Target, the peptidyl-prolyl isomerase SlyD from Olivibacter: MRIESDKVVTLRYSMFNGKDELIENMLAGPAIRYMHGAGKILPALEDQLNGMLAGEERTIWLNKDDYPGELDDDFRVEIIIDEVRPATDEELKNGIAEQTVREDVCGDDCIC

Starting binder, a 65-residue minibinder: DDPYFTALKELRKLYKELIKKSEGEEELKKEVKALIVRAFLFKSEDNENKMEELIKKVEKILEKQ

Computed backbone of the complex, before any changes:
Amino acid sequence: MRIESDKVVTLRYSMFNGKDELIENMLAGPAIRYMHGAGKILPALEDQLNGMLAGEERTIWLNKDDYPGELDDDFRVEIIIDEVRPATDEELKNGIAEQTVREDVCGDDCIC
Amino acid sequence: DDPYFTALKELRKLYKELIKKSEGEEELKKEVKALIVRAFLFKSEDNENKMEELIKKVEKILEKQ
Repeated sequence: MRIESDKVVTLRYSMFNGKDELIENMLAGPAIRYMHGAGKILPALEDQLNGMLAGEERTIWLNKDDYPGELDDDFRVEIIIDEVRPATDEELKNGIAEQTVREDVCGDDCIC
Repeated sequence: DDPYFTALKELRKLYKELIKKSEGEEELKKEVKALIVRAFLFKSEDNENKMEELIKKVEKILEKQ
């Protein structure tokens, strides 16, 4: 299933500055979950993620000259797509991806 | 007039002052910088709440400078 409008995307990332220094590592942290095409992510980022599959990775470059007044450095964002699924009817009505875990698989300690 | 982008604009302003006026607070500077970029890329309620938290924290530190 490819990323496109009305899909809910789960991704993780790491981010580096213009000196190639790690600014943020969200690979082990909470994943980002959003509805594609709903204005929840930067449009340029949305365009680059469009058509990707779960398990794919992409490097996104942010140049400060393209975002005057918004960024004061260059950044490199390494994105990993964890999941692509259709939005539910409720999510489509609201334009908001549900943030609760929807996996059938629970750990040994999970009560589900 | 969107509270999310109003907060992001305020946090950017405070970050510039933090860099100019504070000689310490390197962990806070890193945290604020990362959040500015994260909030710019990904609009979310979590990021809005975190921005509001850091705005208050940076303002308090700048009052002591």

The site combines a hydrophobic patch, including target L11, Y13, M15, I32, L42, L45, L62 and F75, with acidic residues such as E24, E70, D72 and D73. The binder meets it with helix 2 and the following loop, plus R12 on helix 1. All structures and binding effects here are computed, not measured, and may be mistaken.

Each variant is compared with the parent sequence, the best design up to that point. Replacements always refer to the binder.

## Variant 1: K13S

K13S leaves predicted binding essentially unchanged. Neither lysine nor serine at this helix 1 position holds a lasting contact with the target. The parent sequence stays.

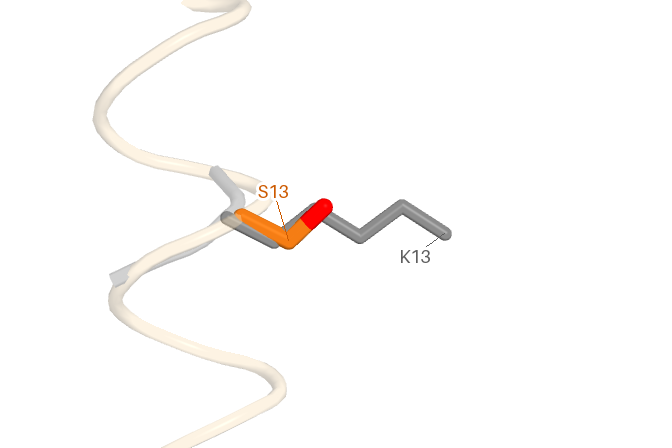
K13S, with no target residue near enough to draw; close-ups show old side chains in gray, new ones in orange and target residues in blue. Only one of the repeated predictions is pictured each time, with dashes for its possible hydrogen bonds; some don't hold up in repeat predictions, and the text doesn't count them.

## Variant 2: K16R, K43Y, E63A

Together, K16R, K43Y and E63A make little difference to predicted binding and are not kept. R16 on helix 1 gains a salt bridge to target D72, while position 63 stays off the interface. In the loop, Y43 preserves lysine's hydrogen bond to target K40, which joins two backbones and needs no particular side chain.

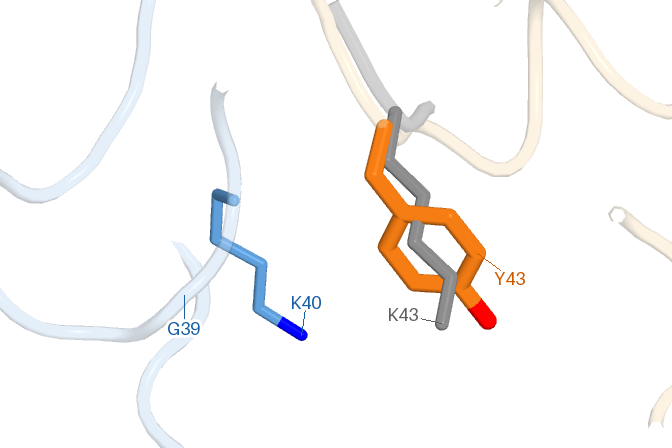
K43Y beside target G39 and K40.

## Variant 3: K33Q

K33Q is predicted to improve binding. On helix 2, lysine forms a salt bridge with target D73 and rests against F75. Glutamine gives up the bridge, keeps F75, hydrogen-bonds to target N17 and reaches I23, which binder A34 now also touches. A neutral amide seems to suit this partly hydrophobic spot better than a charge. This becomes the parent sequence.

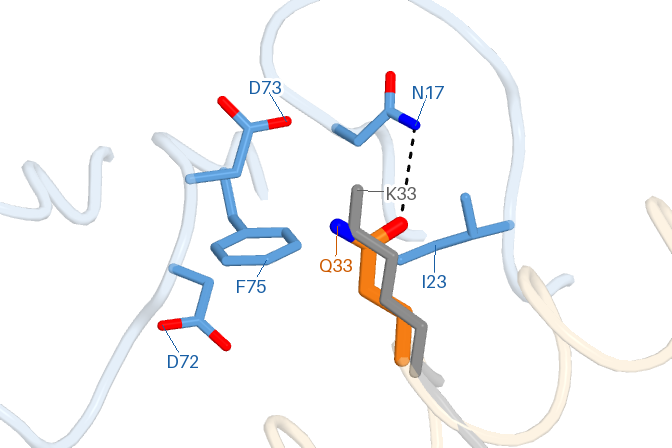
K33Q among target N17, I23, D72, D73 and F75.

## Variant 4: K16R, K20R

With K16R and K20R, predicted binding is stronger, and both are carried forward. Where K16 has no stable partner, arginine's broad guanidinium group pairs with target D72 and hydrogen-bonds to the G69 backbone. R20, also on helix 1, makes no lasting contact. R16 is the plausible contributor, but it is not tested alone and brings no net gain in variant 2.

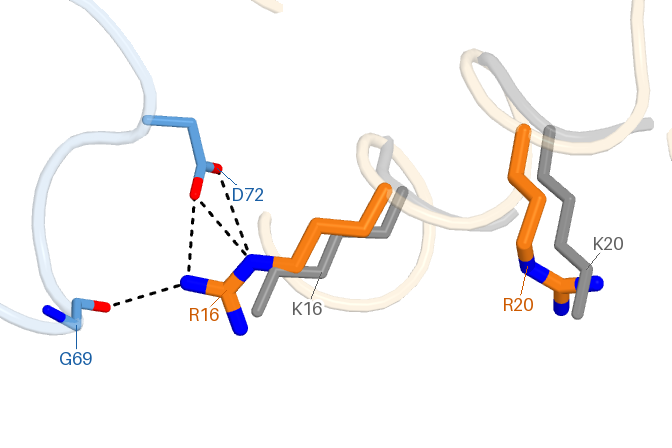
K16R and K20R with target G69 and D72.

## Variant 5: Y15F, R16L, F42S

Y15F, R16L and F42S are predicted to impair binding severely. Binder F42, in the loop, nestles among target L11, Y13, I32, I41 and L45; the small, polar serine only grazes K40 and I41. L16 loses all of arginine's contacts, while F15 leans more closely on target D72 than tyrosine does. Either loss could explain the decline, and the parent sequence stands.

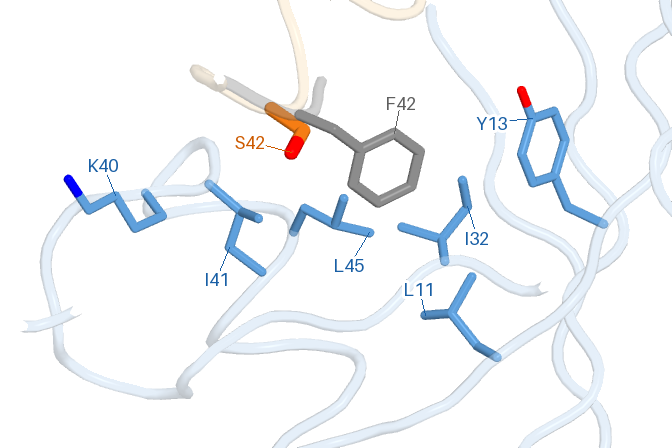
F42S with target L11, Y13, I32, K40, I41 and L45.

## Variant 6: K50E

Predicted binding holds level with K50E, which is not adopted. The charge reversal falls on helix 3, where neither side chain engages the target.

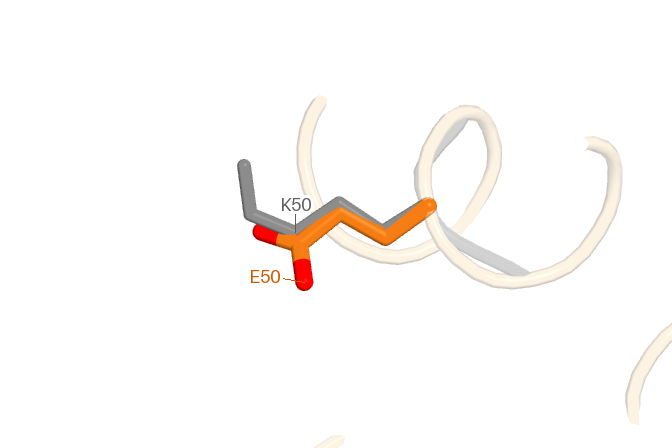
K50E, with no target residue close enough to show.

## Variant 7: V37I, L41K, F42D

Predicted binding is far weaker with V37I, L41K and F42D, and all are discarded. No reliable bound arrangement emerges, so the new contacts are unknown. In the parent sequence, V37 touches target M15 and F75, and L41 lies against target L42, L45 and L62. Charges at 41 and 42 would face hydrophobic surface, where shedding their water is probably costly.

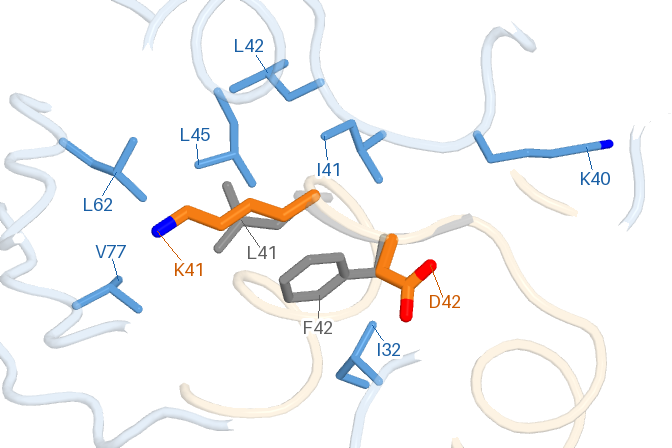
L41K and F42D laid onto the earlier design's pose, near target I32, I41, L42, L45 and L62.

## Variant 8: K30N, Q33Y

The pair K30N and Q33Y is predicted to impair binding greatly and is dropped. On helix 2, K30 bridges to target E21 and touches I23; asparagine does neither. Y33 keeps target I23 and F75 but lacks the hydrogen bond to N17. Binder A34 also loses target I23, and R16 sits less snugly against D72, suggesting that the bulky ring may disturb the fit.

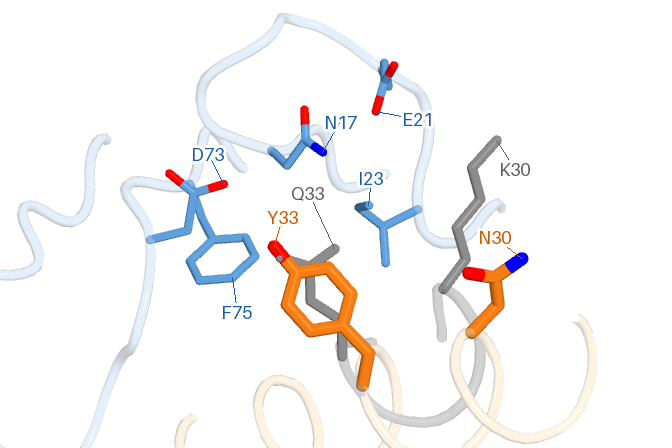
Q33Y and K30N with target N17, E21, I23, D73 and F75.

## Variant 9: K30N, F40Y, F42Y

Combining K30N, F40Y and F42Y makes predicted binding much weaker. Binder F40, on helix 2, lies against target L42, Y67, E70 and L71; tyrosine loses L71. Y42 loses target L11, Y13 and L45, and N30 loses E21. The added hydroxyls may keep the rings from settling into hydrophobic surroundings. None is retained.

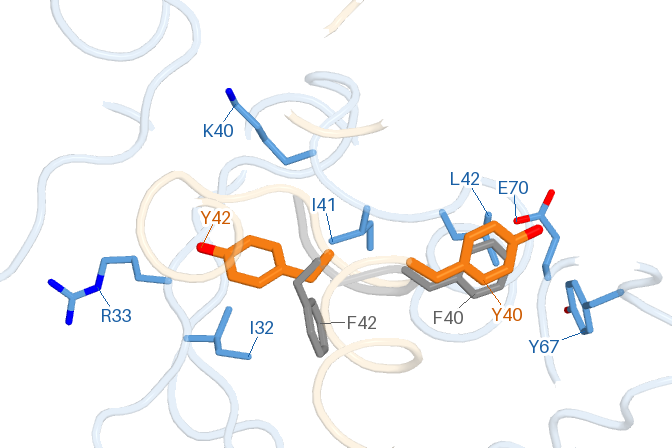
F42Y and F40Y with target I32, K40, I41, L42, Y67 and E70.

## Variant 10: D2P, K30T, E59K

D2P, K30T and E59K are predicted to improve binding, giving a new parent sequence. T30 keeps target I23 but surrenders the E21 salt bridge, and binder Q33 loses its hydrogen bond to target N17. Positions 2 and 59 lie off the interface. The contacts do not explain the gain, though they suggest that neither polar link is essential.

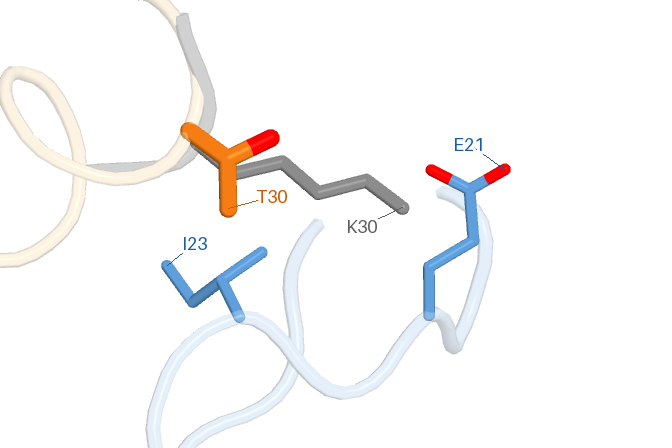
K30T beside target E21 and I23.

## Variant 11: E31R, K60E, K64N

E31R, K60E and K64N have no clear effect on predicted binding and are set aside. All alter charge, on helices 2 and 3, but none engages the target before or after.

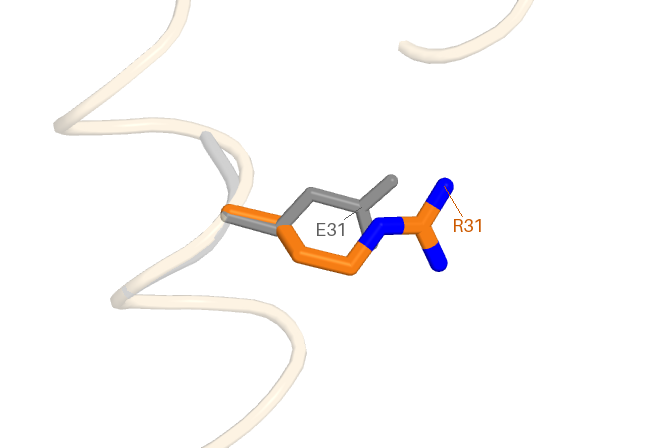
E31R, with no target residue within drawing range.

## Variant 12: L35M, K64N

With L35M and K64N, predicted binding stays about the same, so the parent sequence remains. Although position 35 belongs to the binding helix, neither leucine nor methionine holds a target contact, and position 64 again makes none.

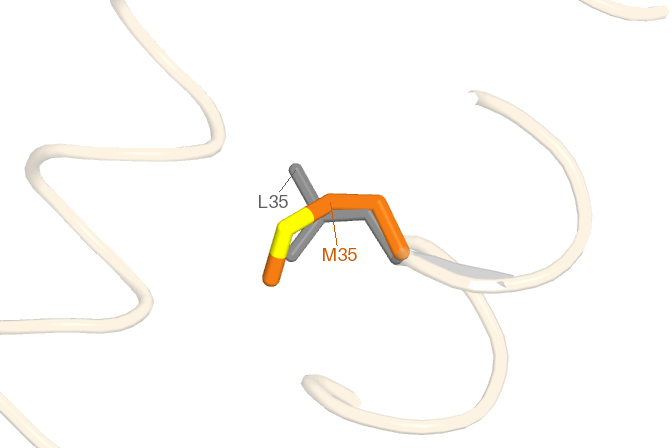
L35M, with no target residue near enough to appear.

## Variant 13: Q33H, F40E

Q33H with F40E is predicted to impair binding sharply and is not kept. The complex is too uncertain for new contacts to be read. Glutamate at 40 would replace a ring between target L42 and L71 with a negative charge near E70, a likely mismatch, although H33 may share responsibility.

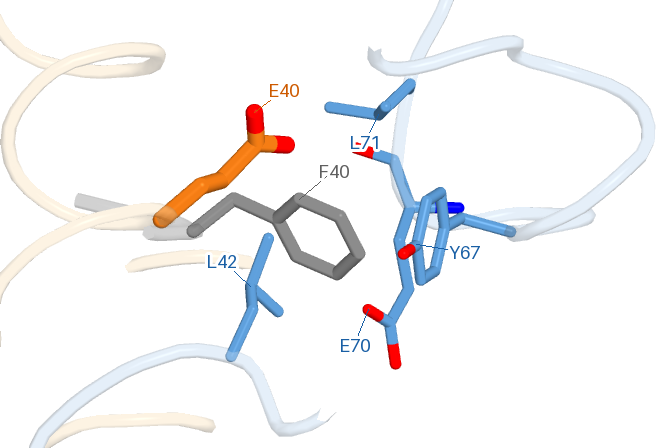
F40E with target L42, Y67, E70 and L71.

## Variant 14: A34G, F40Q, F42I

For A34G, F40Q and F42I, predicted binding is far weaker, with no dependable placement of the binder. Both interface phenylalanines disappear, while glycine removes the methyl group touching target I23 and E24 and may loosen helix 2. These effects cannot be separated, and the parent sequence stays.

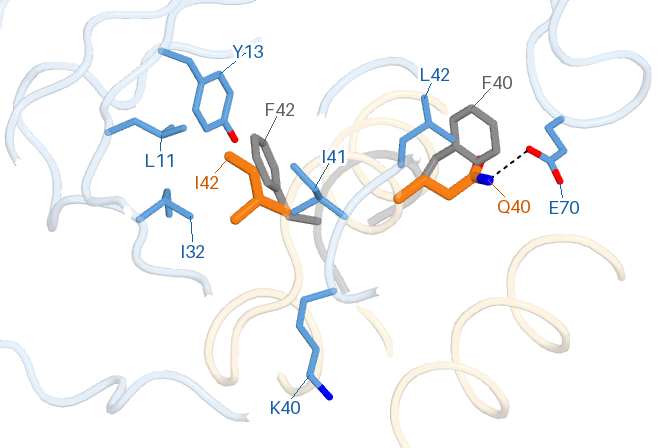
F42I and F40Q with target L11, Y13, I32, I41, L42 and E70.

## Variant 15: R12L, F40Y, F42Y

Predicted binding is weaker with R12L, F40Y and F42Y, which are not adopted. L12 still touches target E70 but loses arginine's salt bridge and hydrogen bond to it. Y40 hydrogen-bonds to target E70, and Y42 to the backbone of target R33, yet the rings again lose L71, L11, Y13 and L45. The new polar bonds apparently do not repay the combined losses.

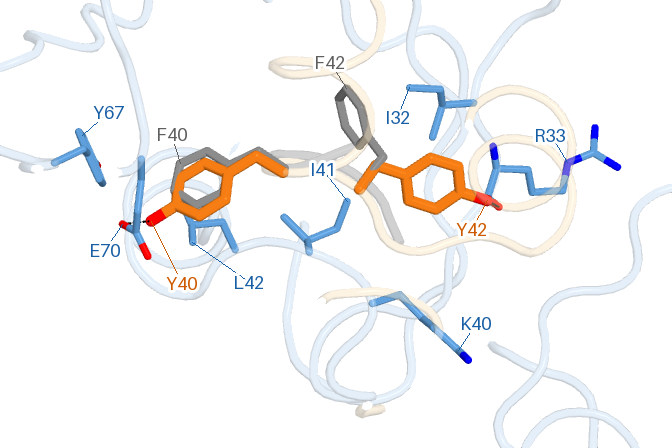
F42Y and F40Y with target I32, R33, I41, L42, Y67 and E70.

## Variant 16: K29V

K29V produces no appreciable shift in predicted binding and is left behind. This helix 2 position has no lasting target partner with either residue, though binder Y15 settles against target D72.

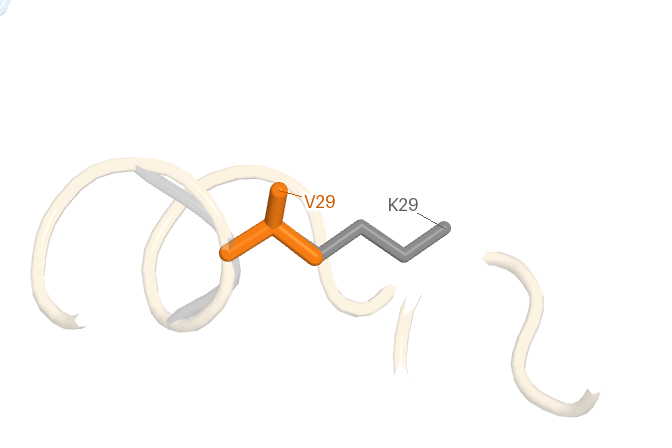
K29V, with no target residue close enough to draw.

## Variant 17: T30Y, L41S, K43Y

T30Y, L41S and K43Y are predicted to impair binding heavily and are not carried forward. Y30 adds a hydrogen bond to target E21, and both backbone bonds, from binder 41 and 43, survive. However, S41 loses leucine's side-chain contacts with target L42, L45 and L62, and binder R38 and F42 lose target Y13. Since K43Y appears tolerated in variant 2, the lost hydrophobic fit at 41 is the leading suspect.

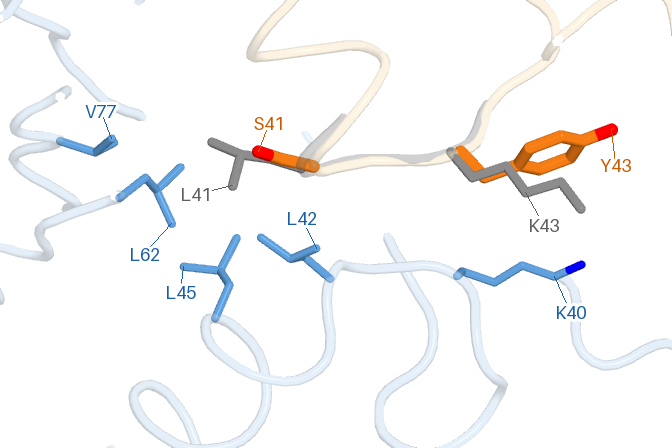
L41S and K43Y with target K40, L42, L45, L62 and V77.

## What the target asks of a binder

The best design overall is variant 10: DPPYFTALKELRKLYRELIRKSEGEEELKTEVQALIVRAFLFKSEDNENKMEELIKKVKKILEKQ

It carries D2P, K16R, K20R, K30T, K33Q and E59K, and its predicted binding is far stronger than that of the starting design.

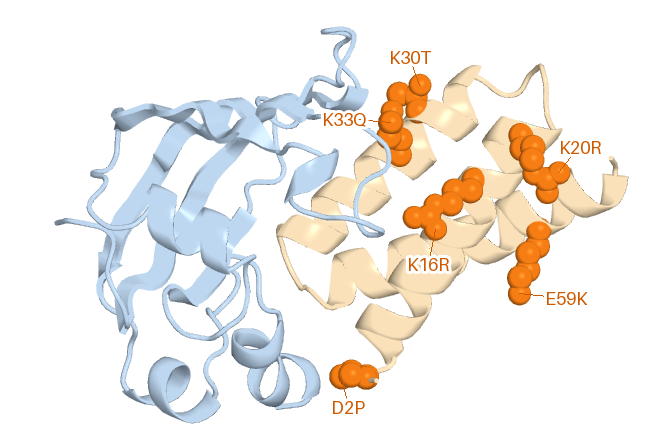
The final complex, with the target pale blue, the binder pale orange and side chains that differ from the start as orange spheres.

The predictions favor a hydrophobic center: binder V37 against target M15 and F75, phenylalanines at 40 and 42, and leucine at 41. Backbone hydrogen bonds from binder 41 and 43 to target L42 and K40 accompany it. Around this center, the best design has arginines at 12, 16 and 38, paired with target E70, D72 and E24. Near target I23 it uses compact, neutral residues: T30, A34 and Q33, the only replacement that improves predicted binding when tested alone.

The predictions argue against charged, small or polar residues at binder positions 40 to 42, even tyrosine for phenylalanine, although these are only tested alongside other changes. An extra hydrogen bond or salt bridge does not guarantee a predicted gain, and variants confined to positions off the interface change little.